The target was a bacterial metal-binding protein, or possibly one domain of it.

Target sequence: MVHGHEVLHMMEGNNYSTKEGLVQAIISKFGPDERFYTCSAEGMTAEELVDFLEVRGKFMPSGNEDFTVDTTKICNH

Its site comprised a loop running through R35, Y37, C39, S40, E42 and G43, the N-terminal M1, and a helical surface bearing E48, F52, V55 and R56. The binder was an antibody Fv.

Starting sequences: VH: QVQLVQSGAEVKKPGASVKVSCKAFGYTFTKSLIHWVRQAPGQGLEWVGWINPDSGETKYAQKFQGRVTMTRDTSISTAYMELSRLRSDDTAVYYCARLGAPQTEGNPTVWGQGTMVTVSS VL: DIQMTQSPSSVSASVGDRVTIACRASQDVSKYLNWYQQRPGKAPQLLIYAASKLASGVPSRFSGSGSGTDFTLTINSLQPEDFATYYCQQSFDLPLTFGGGTKLEIK

Co-folded model of the target and the binder:
């Protein structure tokens, strides 16, 4: 299983136009069968992780209707 | 079948330490976090912390920070929780649990049978 | 820490009744709320996750609802095996916290 922190690090320096695009990037990097955890939640698919990270406020706008990781939030889970 | 089997009941004096074991069966031990949750007699549930058996990473509830140590031995699929400087209000049943994602059918939530730790003078 | 408050602390009911148990979080936990059943002398077992989703093998007479701070567990057509203590638990933030429990007793 992969910590959601590693996904936040993957996002650094990259921009994403949709949550689906981010999910595909996660699948490409970690594999389609990988499961993810954070400090408080575990056993998540890539889609579930993206939803959790969004609700936790881990993303920010990056221009042109894109988004990326809020680098001030990476160490907060 | 997926199962967590814990070590037997312990009776301790205040100031001592206790180490509870939790052996996993029927799944790949390193694929799920192991949580520790306690329940004082007649009381509710209290989260103590978790360990990632793959990396050895831990998280502890703040009230236990400095008194609890969670470890594992992957060669025998066993997690451990050690609680030091015991007090009478540490008297509880201590559970290990695999609180994995319920949305995966092959990855059920499983709790150990519990280990009673009694702290009395 | 996120405090979880359950009500009522106990309820007396008959087989066939509908029972509703409430859980309130001290802050917004979105849908990251679980329900557990604990029979006397046994470990807890997961009933509901993500506020409303049934865990594998849980009968459809159990249901959960809510989001944010207010959540409900409902048991339709109570069965003899449902007399137990029920706990809510949030998984939004650490430490993981449980409600104080609701004991469901036979009338």
């Amino acid at each position: 299983m992969v910590h959601g922190h590693e996904v936040l690090h993957m996002m650094e320096g990259n921009n994403y136009s949709t949550k689906e695009g981010l999910v595909q990037a996660i699948i490409s990097k970690f594999g389609p069968d990988e499961r993810f955890y954070t400090c408080s939640a575990e056993g998540m698919t890539a889609e579930e992780l993206v939803d959790f990270l969004e609700v936790r406020g881990k993303f920010m706008p990056s221009g042109n209707e894109d988004f990326t990781v809020d680098t001030t939030k990476i160490c907060n889970h | 079948q997926v199962q967590l089997v814990q070590s037997g009941a312990e009776v301790k004096k205040p100031g001592a330490s206790v180490k509870v074991s939790c052996k996993a069966f029927g799944y790949t031990f390193t694929k799920s976090l192991i949580h520790w949750v306690r329940q004082a007699p007649g009381q509710g549930l209290e989260w103590v912390g978790w360990i990632n058996p793959d990396s050895g990473e831990t998280k502890y509830a703040q009230k236990f920070q400095g008194r609890v140590t969670m470890t594992r031995d992957t060669s025998i699929s066993t997690a451990y929780m050690e609680l030091s400087r015991l007090r009478s209000d540490d008297t509880a049943v201590y559970y290990c649990a695999r609180l994995g994602a319920p949305q995966t059918e092959g990855n059920p939530t499983v709790w150990g049978q519990g280990t009673m730790v009694t702290v009395s003078s | 820490d996120i405090q979880m408050t359950q009500s009522p602390s106990s309820v007396s009911a008959s087989v066939g009744d509908r029972v509703t148990i409430a859980c309130r979080a001290s802050q917004d936990v979105s849908k990251y709320l679980n329900w557990y059943q604990q029979r006397p002398g046994k470990a807890p077992q997961l009933l509901i996750y993500a506020a409303s989703k049934l865990a594998s093998g849980v009968p459809s007479r159990f249901s959960g609802s809510g989001s944010g701070t207010d959540f409900t567990l409902t048991i339709n057509s109570l069965q003899p095996e449902d007399f137990a203590t029920y706990y809510c638990q949030q998984s939004f933030d650490l430490p993981l916290t449980f409600g104080g429990g609701t004991k469901l007793e036979i009338k």

Binder residues carry H: for the heavy chain or L: for the light chain, while target residues have no prefix. Numbering is sequential along each chain rather than following an antibody scheme. Every structure and every effect on binding described here was computed, not measured.

The first candidate carried L:D93->Q in CDR-L3, where the aspartate lay against R56 and formed a salt bridge with it. It ranked level with the starting design, which remained the baseline. The glutamine only grazed S40 and R56, and the H:E57 hydrogen bond to Y37 and the L:Y32 contact with V55 also disappeared. The salt bridge apparently contributed little.

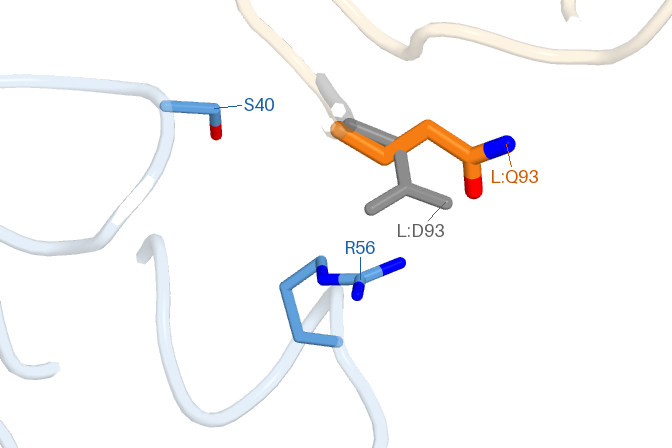
L:D93->Q beside S40 and R56, with the old side chain gray, the new one orange and target residues blue. Here and below, any dashes link polar atoms that lie close in one sampled model; the text goes by what most predictions agree on, which may be fewer bonds.

The next candidate combined H:L33->R and H:T104->E. The CDR-H1 leucine had nestled against M1, Y37 and E42, and the CDR-H3 threonine against R35. The pair ranked worse and gave no reliable pose. Although both new charges looked complementary to nearby target residues, arginine may have fitted poorly in the leucine's space.

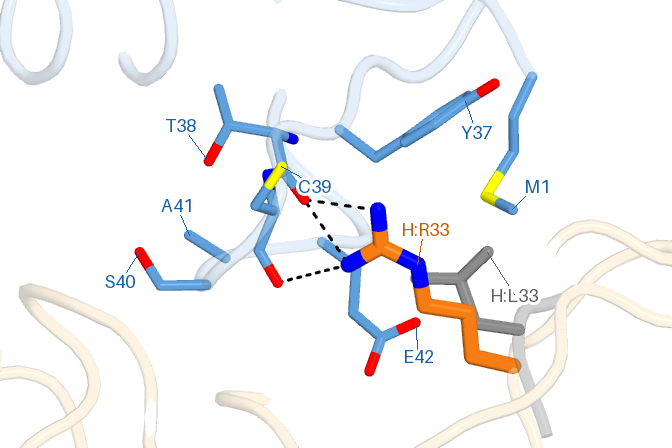
H:L33->R among M1, Y37, E42 and neighboring loop residues.

H:A101->S changed a CDR-H3 contact with G43, while L:L94->Y replaced a CDR-L3 leucine resting on C39 and S40. This candidate also ranked worse. The serine merely brushed A41. The tyrosine touched C39 and hydrogen-bonded to its backbone, and H:L33 gained a backbone hydrogen bond to E42, but H:W50 lost its packing against C39 and H:T104 left R35. The larger ring may have crowded the area around C39.

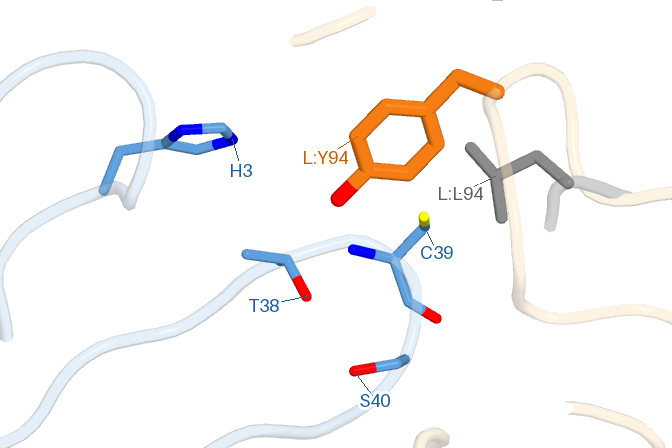
L:L94->Y near T38, C39 and S40.

H:S32->I and L:Y32->I altered the first CDR of each chain. The serine had scarcely reached M1, whereas the tyrosine covered F52 and V55. The result ranked far worse, and its pose was uncertain. Removing an aromatic ring from that hydrophobic patch was a plausible cause, though neither mutation was tested alone.

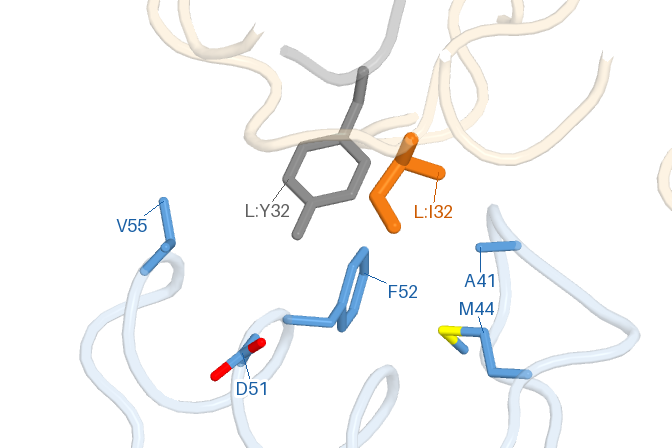
L:Y32->I facing D51, F52 and V55.

Two acids entered CDR-H3 with H:G100->E and H:Q103->D. The glycine had lightly touched E42, and the glutamine had packed against E48 and hydrogen-bonded to it. Together they ranked worse. No dependable structure emerged, but repulsion from the target's glutamates, particularly between H:E100 and E42, would fit.

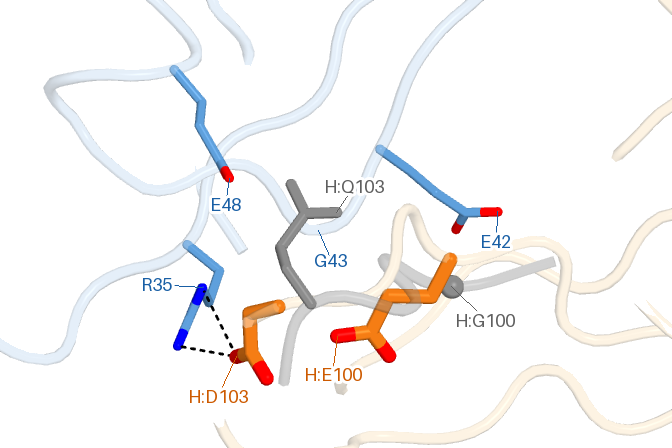
H:G100->E and H:Q103->D with R35, E42, G43 and E48.

H:L33->R returned, again replacing the leucine against M1, Y37 and E42, now with H:K59->R at a CDR-H2 lysine that skimmed the target's H77. The candidate ranked worse and could not be placed with confidence. Both candidates containing H:R33 had now lost ground, suggesting without proving that this position preferred a compact hydrophobic side chain.

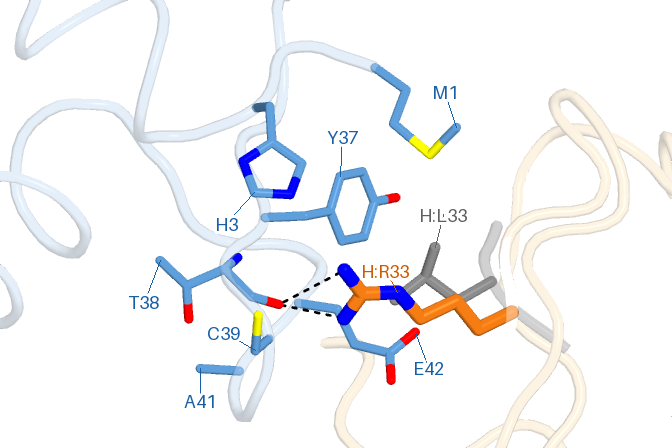
H:L33->R surrounded by target residues including M1, Y37 and E42.

H:S55->N changed a CDR-H2 serine with no lasting target contact. The ranking hardly moved, and the mutation was not kept. Asparagine just reached Y37, probably too lightly to matter.

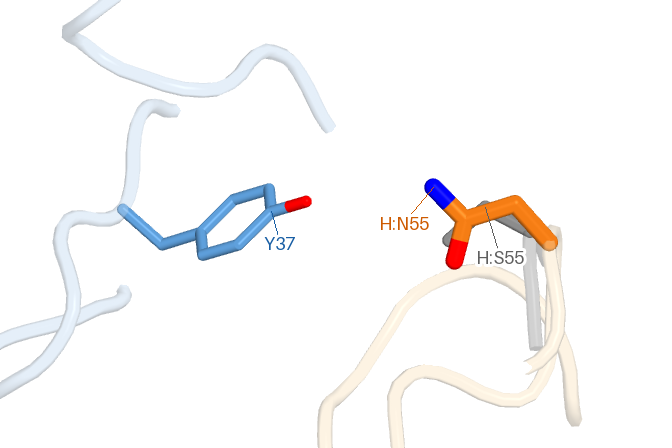
H:S55->N next to Y37.

L:S30->D came with L:F92->I. The CDR-L1 serine had grazed V55, while the CDR-L3 phenylalanine lay on V55 and R56 and made backbone hydrogen bonds to S40 and R56. This candidate ranked about the same as the baseline. Isoleucine kept those bonds but lost the packing, and the aspartate settled against V55. Either the ring was dispensable or the new contact compensated.

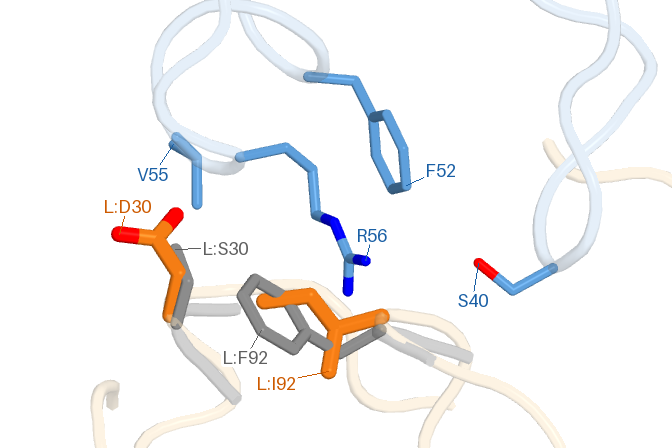
L:F92->I and L:S30->D with S40, F52, V55 and R56.

H:E57->W replaced a CDR-H2 hydrogen-bond partner of Y37, and H:L99->A shortened a CDR-H3 leucine at the edge of E42. The combination ranked far worse, with no trustworthy pose. Bulk and a lost hydrogen bond beside Y37, or a cavity beneath CDR-H3, could have been responsible.

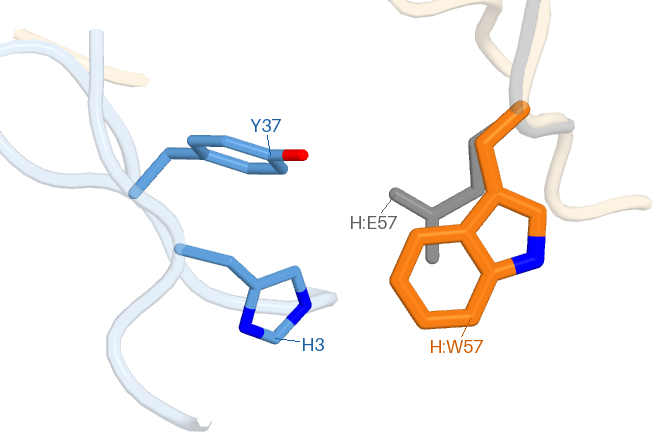
H:E57->W near the target's H3 and Y37, with the candidate overlaid on the baseline's pose.

L:D93->K reversed the charge of the aspartate paired with R56. The ranking was essentially unchanged. Lysine made only glancing contact with S40 and R56, while H:Q103 gained G43 and H:T104 lost R35. Along with the glutamine result, this argued that the salt bridge was optional.

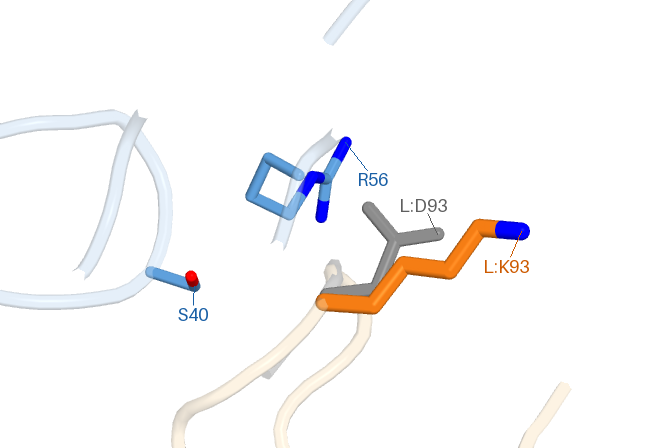
L:D93->K beside S40 and R56.

H:G100->V added a side chain where glycine had brushed E42, and L:L94->A trimmed the leucine on C39 and S40. This candidate ranked better and became the baseline. Valine packed against E42, and alanine retained C39. New backbone hydrogen bonds joined H:L33 to E42 and L:D93 to S40, and H:P102 met E48, although H:T104 left R35. A smaller residue at L:94 may have let the target loop seat more closely, consistent with the tyrosine result, but the two mutations' contributions could not be separated.

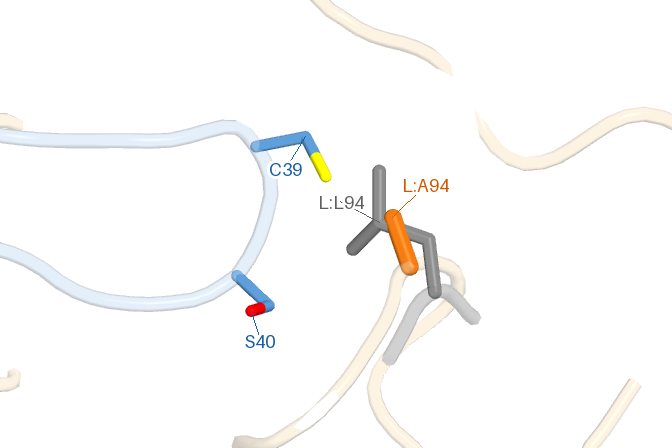
L:L94->A beside C39 and S40.

On that baseline, H:P102->F replaced the CDR-H3 proline touching E48. It ranked about level and was not carried forward. Phenylalanine reached both M44 and E48, H:S32 hydrogen-bonded to E42, and H:A101 met A41. The added contacts did not explain why the ranking stood still.

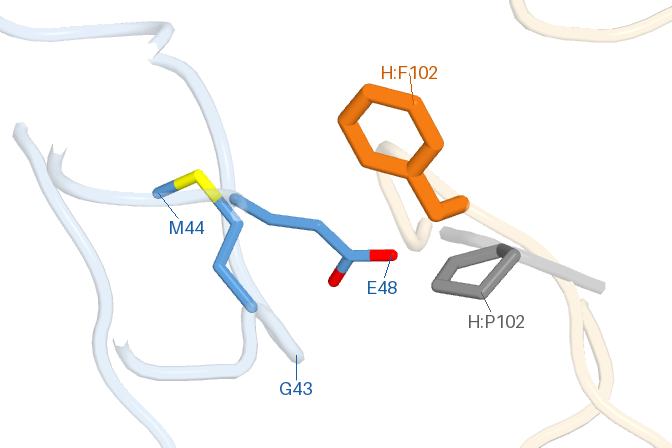
H:P102->F with G43, M44 and E48.

In CDR-H1, H:S32->F enlarged a serine on the fringe of M1 and E42, and H:H35->I replaced a histidine hydrogen-bonded to E42. The candidate ranked far worse, leaving no credible pose. Isoleucine could not supply that bond, so the carboxylate may have lost an important polar partner. Crowding at H:32 was also possible, since both candidates that enlarged it fared badly.

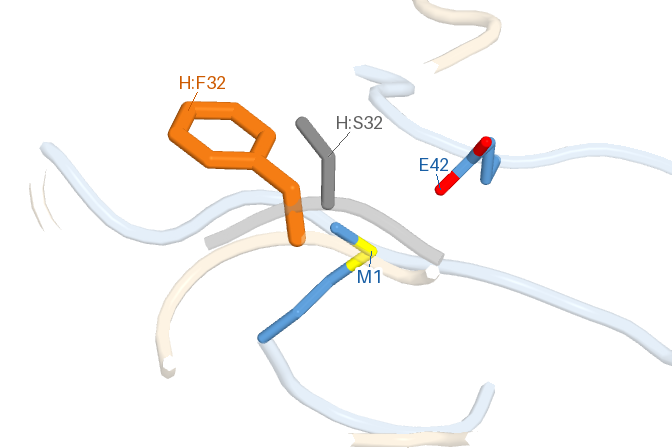
H:S32->F near M1 and E42.

H:S55->N and H:Q103->D were then tried together, at positions that had no steady hold on the target in this baseline. The pair ranked better, and both mutations were kept. Asparagine grazed Y37, aspartate found no consistent partner, and H:P102 lost E48, so the contacts did not account for the gain. The earlier neutral result for H:N55 hinted at a role for H:D103, but it came from a different baseline.

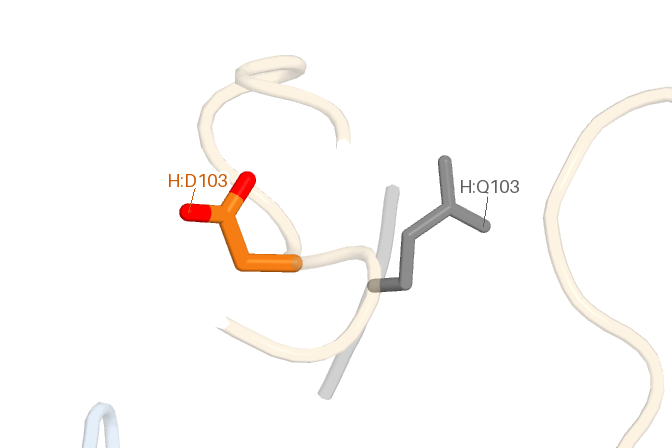
H:Q103->D, with the previous binder overlaid on the new pose and no target residue close enough to draw.

H:L99->R put a positive charge in CDR-H3 where leucine had only skirted E42. It ranked better and became the next baseline. Arginine lay against E42 and formed a salt bridge with it, while H:V100 gave up its packing there and H:E105 reached R35. As the sole mutation, it accounted for the gain, most likely through charge pairing with E42.

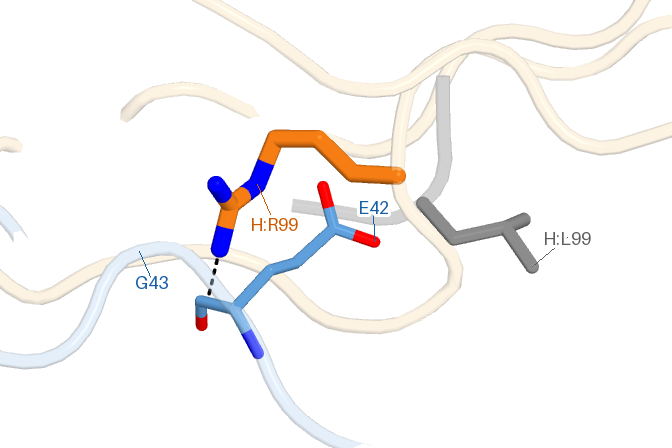
H:L99->R beside E42 and G43.

H:N52->L replaced a CDR-H2 asparagine hydrogen-bonded to Y37, and H:V100->K replaced a valine now only lightly touching E42. This candidate ranked far worse. Leucine rested on Y37 without the hydrogen bond, and lysine scarcely reached E42. The H:R99 salt bridge vanished, as did the packing of H:L33 on Y37 and H:D103 on G43. The lost polar bond, a second positive charge beside the arginine, or both may have unsettled the interface.

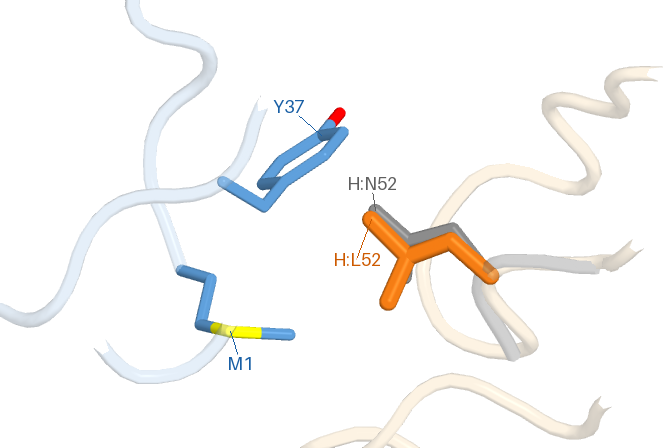
H:N52->L near M1 and Y37.

The best design was therefore the one that added H:L99->R to H:S55->N, H:G100->V, H:Q103->D and L:L94->A. It ranked far better than the start, and its interface was predicted with confidence.

Final sequences: VH: QVQLVQSGAEVKKPGASVKVSCKAFGYTFTKSLIHWVRQAPGQGLEWVGWINPDNGETKYAQKFQGRVTMTRDTSISTAYMELSRLRSDDTAVYYCARRVAPDTEGNPTVWGQGTMVTVSS VL: DIQMTQSPSSVSASVGDRVTIACRASQDVSKYLNWYQQRPGKAPQLLIYAASKLASGVPSRFSGSGSGTDFTLTINSLQPEDFATYYCQQSFDAPLTFGGGTKLEIK

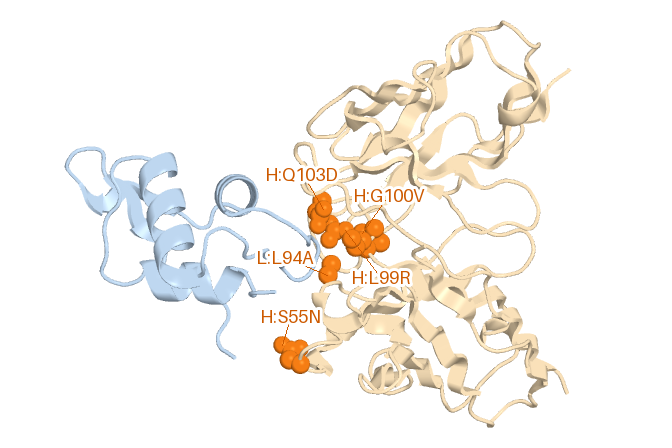
The final complex, with the target pale blue, the binder pale orange and mutated side chains as orange spheres.

The predictions favored a binder built around the target loop from Y37 to E42. At E42, they favored arginine at H:99 for a salt bridge, alongside the hydrogen bond from H:H35 and the packing of H:L33. Y37 was held by aromatic H:W50 and the polar pair H:N52 and H:E57. C39 and S40 suited a small residue at L:94, with packing from L:L96 and backbone hydrogen bonds from L:S91 through L:D93. Further out, aromatic L:Y32 covered F52 and V55, H:D103 rested on G43, and acidic H:E105 paired with R35. The side chains at L:92, L:93 and H:102 tolerated the changes tried.

The changes to avoid were all inferred from paired mutations: arginine at H:33, either charge at H:100, bulk at H:32 or L:94, loss of the L:Y32 ring, alanine at H:99, and hydrophobic replacements for the hydrogen-bond partners of Y37 and E42. Position appeared to matter as much as charge, since H:99 was the only place near E42 where an added positive residue came with a better ranking.